# Pairing Two Binder Helices with a Helical Patch on an N-acetyltransferase

The target is an N-acetyltransferase from Bacillota; the sequence shown may be one domain of it.

Target sequence: MIETESLILDKAEFSDWKEMYYNVWSQPESAKYMSWSITTNEDDAKIRMIKTIAFQKEHDTYLVYERASGKAIGFAGVEKIGPCTYQEAGICLGPNYVRKGFGKQILWGLIQYCKKEFDAKEFIYSTREENRASNLLAESFGFSMISTVTEIDGKDGHRYNLLQYSLKL

Starting binder: MITKKELAEEAEELLEEFIEESEDEDDKDAYEVLLKMVKKGTKEGFKTFFTFFFKDQRLYPKYLKNPDYADEVEEAIDGFEDE

Predicted starting complex, target first:
């Protein structure tokens, strides 16, 4: 469990399927810069929740809960990519929960988690070049851009640039 | 050596028991979704079932306490086709 001023990051429960569906998984805006496809019906959302719960048991990934409502509003996580190096594994908020400072709290919480739990010495944050909000967030934390990689979106085949940022811990 | 048929039968029986014993409707619904996945007989379905219950006290301690059984289950799962 990772706690911030306004948020709790914790493991998914099956009962979260409906809030995740309506707040996040069905929302084209939430998937815009991500590799996953939107979920289009409630039965598929229940299946997706089961897969999410199973995935989270073996990974450092979490749902994002809003303290004020107790509702699931996004997901976030980290992934080890080197001996002392961790990367962000996706930060996603539903469109009704953006521009509230929550993205900053999540990124801070993930960095502190990696420092405390893994003694991480470097944190990598990757984002699409066109995702201006995500790029501004990385700059606000003092990340340094270290590379650009051209990738292909698996959903529609278009090419995009992925910017990689590094923060020494 | 556990066959695909034996693994499927064991998983289905456990899920039916979990459904019957559960007092929580969300838990029942989750177990029913898993049961449908296991009945399809796919590698993903069985991997999801065992991973979902990885920390479950009724399955997890037995799985960890008998490493020969755990190895046999993992080998049987690897024998299923991807979908």

Nothing here was tested at the bench: the structures are computed, and every effect on binding is a model's prediction.

## Across helices 2 and 3 and the loop beyond

Consider V33A/E44R/F54L/K55Q, a set of changes made together to the starting design, which is predicted to worsen binding. In the starting design, the binder's Val33, on helix 2, lies against the target's Lys46, Ile47 and Ile50. Glu44, on helix 3, forms a salt bridge with the target's Lys51. Phe54 and Lys55 sit in the loop after helix 3, where Phe54 has no lasting contact with the target and Lys55 only grazes Lys57. The model finds no dependable placement for the variant, so its new contacts cannot be read. One plausible reason for the drop is that arginine at position 44 would set a positive charge near Lys51, where there had been an attractive negative one. V33A also trims a nonpolar side chain, and nothing here separates the effects of the changes. The starting design remains the running best.

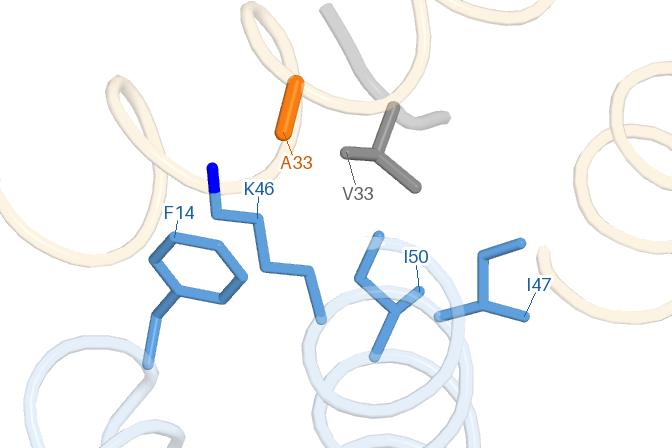
Close-up of V33A, with the old side chain in gray, the new one in orange and the target's Phe14, Lys46, Ile47 and Ile50 in blue. Only one of the repeated predictions is pictured each time, with dashes for its possible hydrogen bonds; the description keeps to bonds found in a majority of the models.

## Helix 2 beside Phe14 and Lys46

From what the model says, D29E likely enhances binding, and by a large margin. Position 29 is on the binder's helix 2. The original aspartate touches the target's Phe14 and forms a salt bridge with Lys46. Glutamate keeps both interactions and also lies along the Lys46 side chain. Elsewhere on the same helix, Val33 gains contact with Phe14, and Met37 with Ile47. Glutamate has the same charge as aspartate but is one carbon longer, and that extra reach probably lets it cover more of the lysine without giving up the charge pairing. The change is carried forward, and this design becomes the running best.

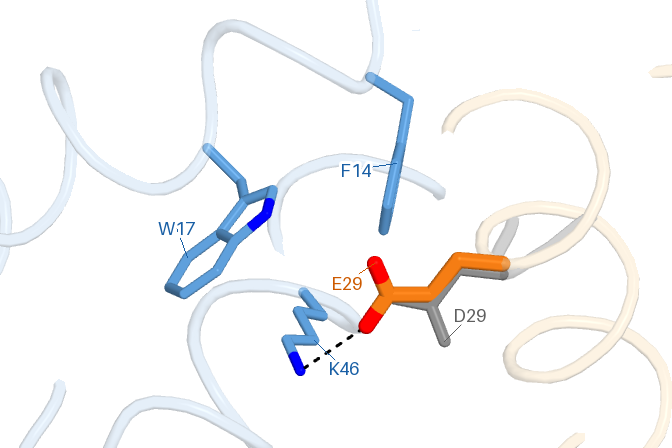
Close-up of D29E, with the target's Phe14, Trp17 and Lys46.

## The end of helix 3 and the loop after it

The F52D variant is predicted to bind much less strongly than the running best. Phe52, on the binder's helix 3, rests its ring against the target's Ile50 and Ile53, while its backbone hydrogen-bonds to Lys57. With aspartate there, the model no longer gives a trustworthy pose, so the fate of those contacts is unknown. The likely cause is polarity: a small, charged side chain is a poor partner for two isoleucines. The change is dropped.

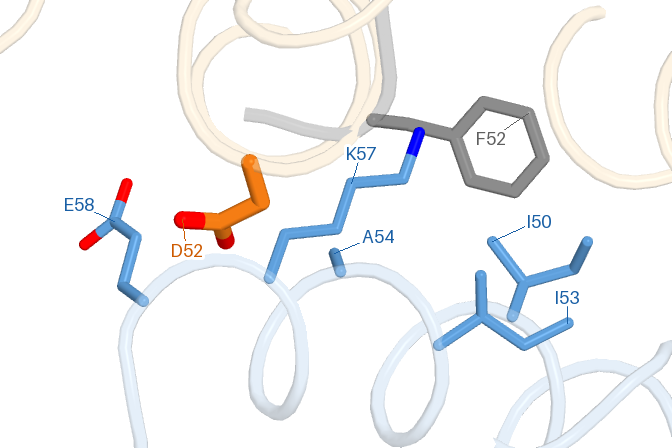
F52D laid onto the earlier design's pose, with the target's Ile50, Ile53, Ala54, Lys57 and Glu58.

Consider F54L, now made alone, which is predicted to improve binding. Phe54 sits in the loop after helix 3 and has no lasting contact with the target. The leucine that replaces it rests against the target's Lys57, perhaps because the smaller, more flexible side chain settles more easily against the nonpolar part of the lysine. The same change was in the first design, which fared worse; its benefit here suggests that the trouble there came from among the other changes. F54L is kept, and the running best now carries Glu29 and Leu54.

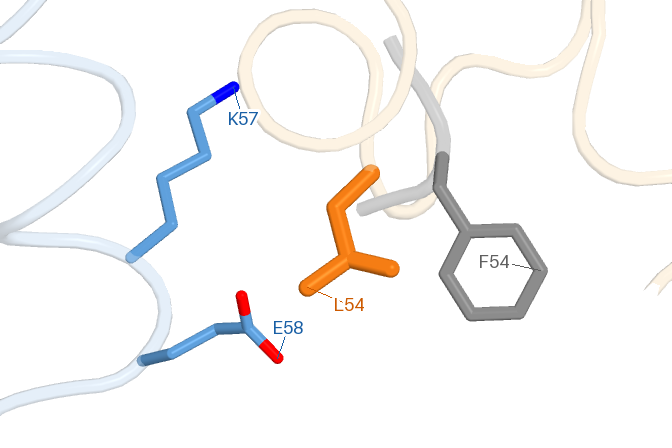
Close-up of F54L, with the target's Lys57 and Glu58.

## The start of helix 2, near Ser15 and Phe14

From what the model says, D26H likely diminishes binding. Asp26, near the start of the binder's helix 2, touches the target's Ser15, and so does the histidine that replaces it. The listed contact therefore does not explain the loss. The swap does remove a negative charge and add a bulkier ring, and either could matter, but that is only an inference. Asp26 stays.

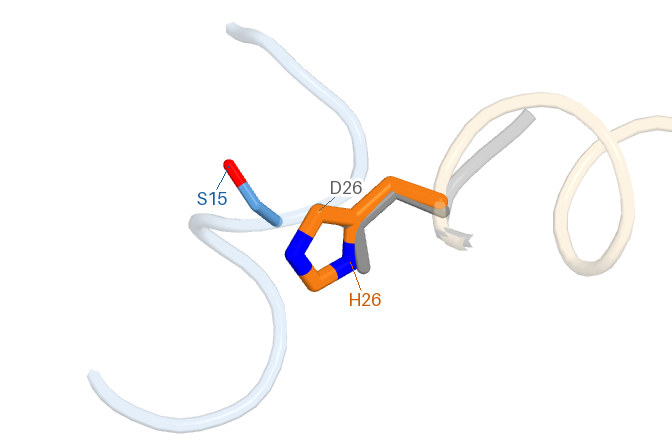
Close-up of D26H, with the target's Ser15.

The A30I variant is predicted to bind much less strongly. Ala30, on the binder's helix 2, lies against the target's Phe14. Isoleucine keeps that contact and adds one with Ile50, yet Asp26 loses its hold on Ser15. The gain in nonpolar contact evidently does not pay for itself in the prediction. A likely reason is size: the larger side chain may push this end of the helix out of place. The running best keeps its alanine.

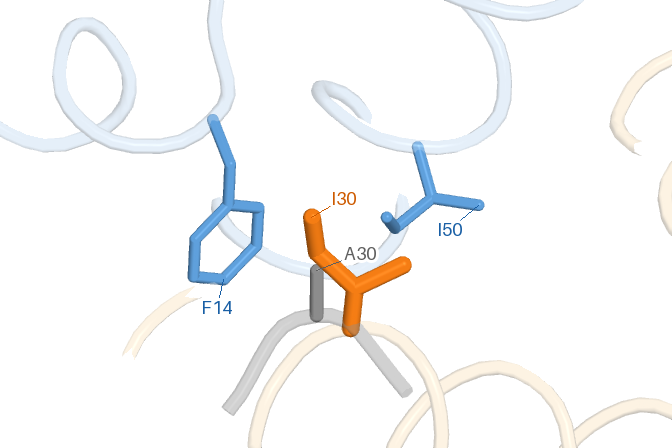
Close-up of A30I, with the target's Phe14 and Ile50.

## Helix 3, its loop and helix 4

Consider T51G/F52Y/K55S/Y63F, which together are predicted to improve binding. Thr51, on the binder's helix 3, lies against the target's Ala54 and Glu58; glycine, with no side chain to offer, leaves only a faint touch on Ala54 and Lys57. At position 52, tyrosine does what phenylalanine did, lying against Ile50 and Ile53 while its backbone hydrogen-bonds to Lys57. Position 55, in the loop, and position 63, on helix 4, have no lasting contact with the target before or after. The contacts do not show where the gain comes from, and no single change can be credited. They do suggest that an aromatic ring at position 52 can carry a hydroxyl group and keep its place. All the changes are carried forward in the new running best.

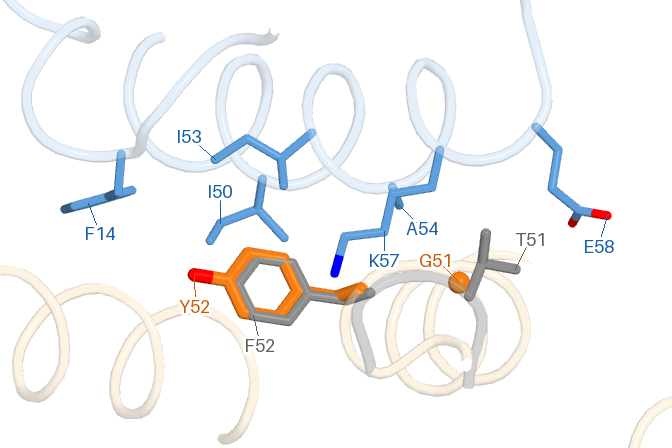
Close-up of F52Y and T51G, with the target's Phe14, Ile50, Ile53, Ala54, Lys57 and Glu58.

From what the model says, D26G/A30Y/L34M/G51L likely diminishes binding, and severely. On helix 2, Gly26 gives up Asp26's contact with the target's Ser15 and merely brushes Phe14. Tyr30 keeps alanine's contact with Phe14 and reaches Ile50, while Met34 has only a slight touch on Ile50, which Leu34 had held firmly. On helix 3, Leu51 makes no lasting contact. The binder's Tyr52 swaps Ile50 for Ala54 and Glu58, Thr48 loses Ile50 and Lys51, and Asp56 picks up Lys57. This pattern looks like a shifted interface. The bulk of Tyr30 is one possible cause, but the changes cannot be told apart. None is kept.

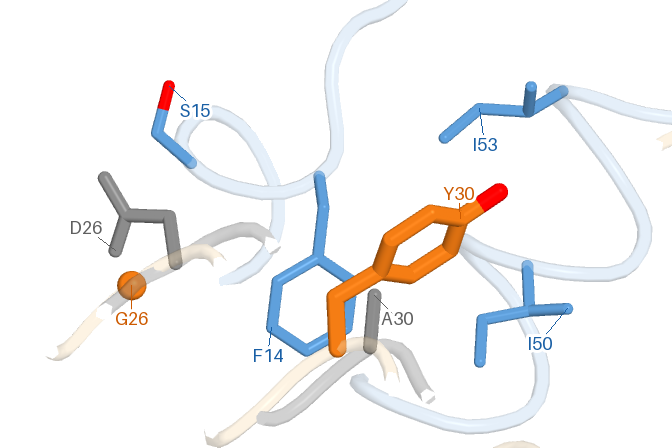
Close-up of A30Y and D26G, with the target's Phe14, Ser15, Ile50 and Ile53.

The P61K variant is predicted to bind more strongly than the running best. Position 61 is on the binder's helix 4, and neither proline nor lysine has a lasting contact with the target, so the contacts cannot explain the gain. Proline is generally awkward within a helix, and lysine may simply suit the binder's own fold better. The change is kept, and the running best now includes Lys61.

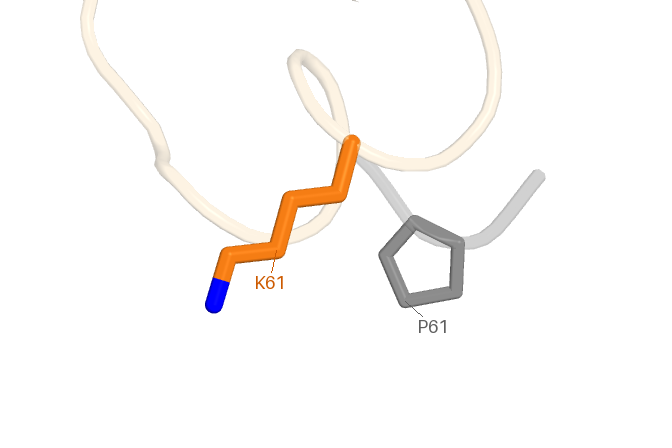
P61K, with the old binder laid onto the new pose; no target residue is close enough to be drawn.

## The nonpolar core around Ile50

Consider L34D, which is predicted to worsen binding greatly. Leu34, on the binder's helix 2, rests against the target's Ile50. With aspartate in its place, the model offers no reliable pose to read. The likely reason is that a charged side chain loses its favorable surroundings in water when pressed against isoleucine, and gives no nonpolar contact in return. Leu34 stays.

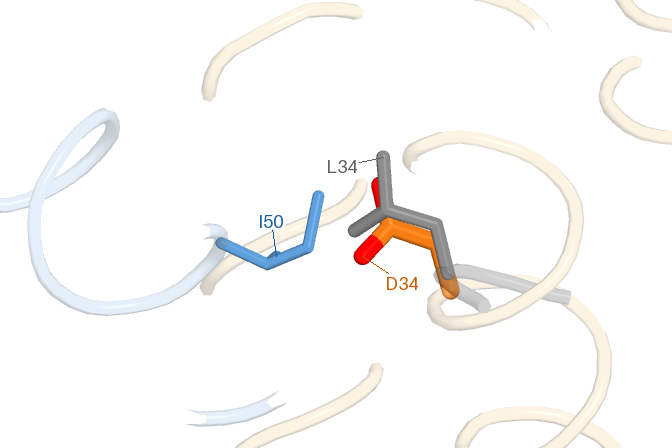
L34D laid onto the earlier design's pose, with the target's Ile50.

From what the model says, Y52H likely diminishes binding by a wide margin. In the running best, the binder's Tyr52 touches the target's Ile50 and Ile53, and its backbone hydrogen-bonds to Lys57. Histidine holds on to Ile53 and gains Ala54, but the contact with Ile50 and the hydrogen bond are gone, and Leu54 also lets go of Lys57. Histidine's ring is smaller and more polar than tyrosine's, which probably makes it a weaker partner for this nonpolar surface. The change is dropped.

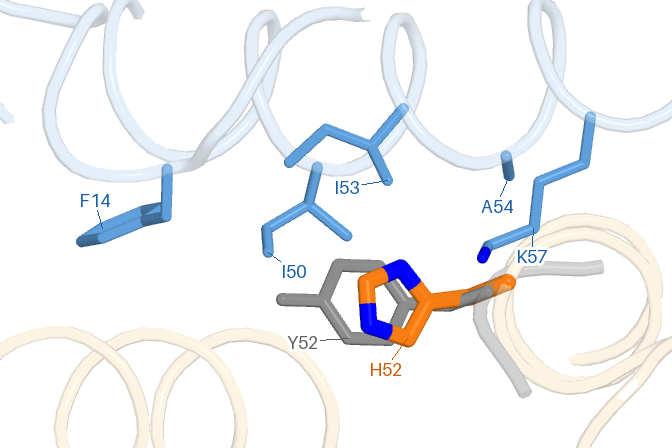
Close-up of Y52H, with the target's Phe14, Ile50, Ile53, Ala54 and Lys57.

The T48V variant is predicted to bind about as strongly as the running best. Thr48, on the binder's helix 3, lies against the target's Ile50 and Lys51, and valine does the same. Glu44 no longer lies along Lys51, with little apparent consequence. The two side chains are close in size, which may be why the swap matters so little. With no predicted gain, threonine is retained.

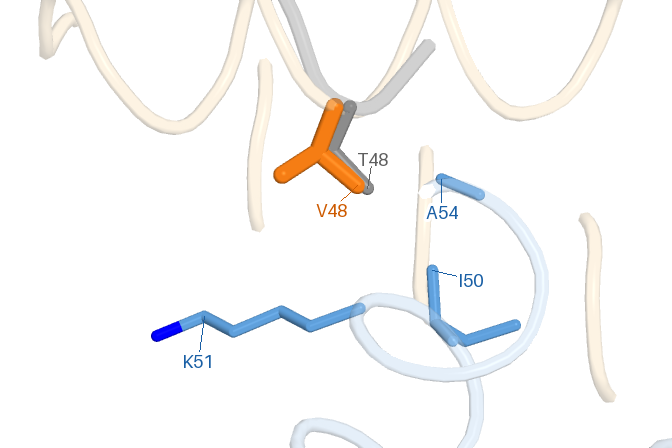
Close-up of T48V, with the target's Ile50, Lys51 and Ala54.

## Met37 and Ala30 on helix 2

Consider M37A, which is predicted to worsen binding greatly. Met37, on the binder's helix 2, spans the target's Ile47, Ile50 and Lys51. Alanine has no lasting contact with any of them, most likely because its side chain is too short to reach. Methionine stays.

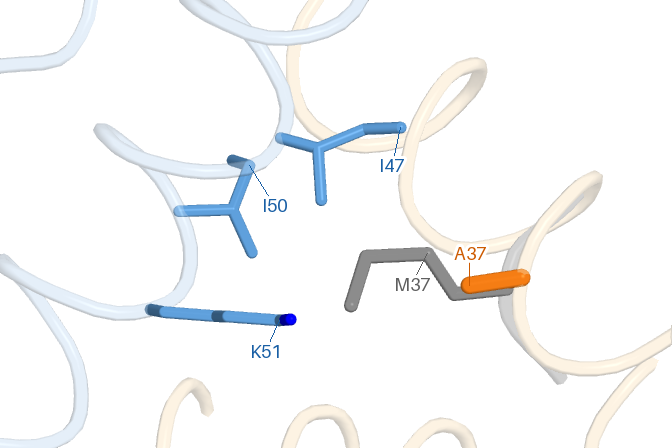
Close-up of M37A, with the target's Ile47, Ile50 and Lys51.

From what the model says, M37W likely diminishes binding, again by a large margin. Tryptophan still touches the target's Ile47 and Lys51 but loses Ile50. Its broad, rigid ring system probably fits less well than the slim, flexible methionine. The running best is unchanged.

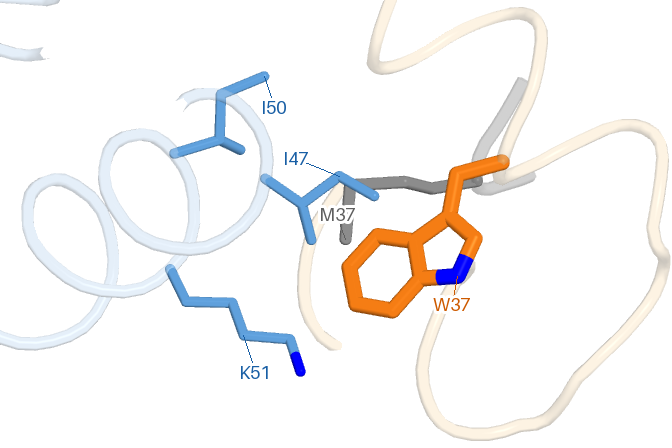
Close-up of M37W, with the target's Ile47, Ile50 and Lys51.

The A30W variant is predicted to bind far less strongly. Ala30 touches the target's Phe14; with tryptophan there, the model has no pose it can stand behind, so the new contacts are unknown. Size is again the likeliest reason, since tryptophan is much larger than alanine. Ala30 is kept.

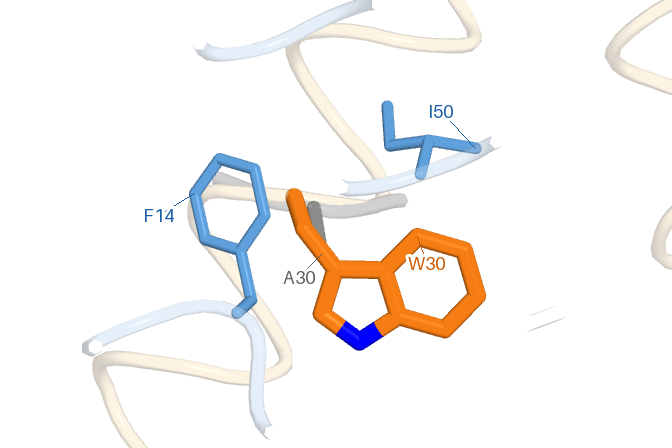
Close-up of A30W, with the target's Phe14 and Ile50.

## The complete interface

The best design overall is the one that took on P61K. It carries D29E, F54L, T51G, F52Y, K55S, Y63F and P61K, and is predicted to bind far more strongly than the starting design.

Final binder: MITKKELAEEAEELLEEFIEESEDEDDKEAYEVLLKMVKKGTKEGFKTFFGYFLSDQRLYKKFLKNPDYADEVEEAIDGFEDE

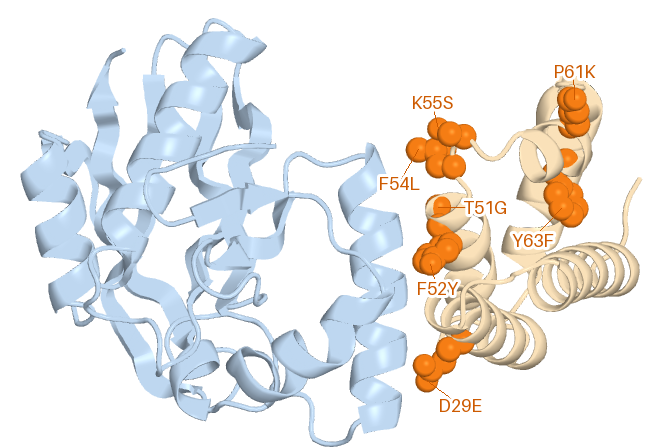
The whole final complex, with the target in pale blue, the binder in pale orange and the side chains that differ from the start as orange spheres.

## What this target wants from a binder

The predictions favor a nonpolar strip on the binder's helices 2 and 3, set against the target's Ile47, Ile50 and Ile53 and bordered by acidic residues that answer its lysines.

On helix 2, position 34 wants leucine and should not be given a charge; methionine there was tried only in company. Position 37 wants a long, flexible nonpolar side chain, as alanine and tryptophan both fare far worse. Valine at position 33 touches Lys46, Ile47 and Ile50 in the final design, but its importance was never isolated. Position 30 favors small alanine: isoleucine and tryptophan each do badly alone, and tyrosine does badly in a group. More contact is not always better.

For charge, glutamate at position 29 is favored over aspartate opposite Lys46. Glu44 pairs with Lys51, as does Glu83 at the binder's end, though neither was tested alone. Aspartate is preferred to histidine at position 26, for reasons the contacts leave open.

On helix 3, position 52 needs a large aromatic side chain. Phenylalanine and tyrosine both fit, though tyrosine's own contribution is unproven, while aspartate and histidine are best avoided. Position 48 accepts threonine or valine. In the loop, leucine at position 54 suits Lys57 better than phenylalanine does. The predicted gain from P61K, away from the interface, is a reminder that contacts do not account for everything.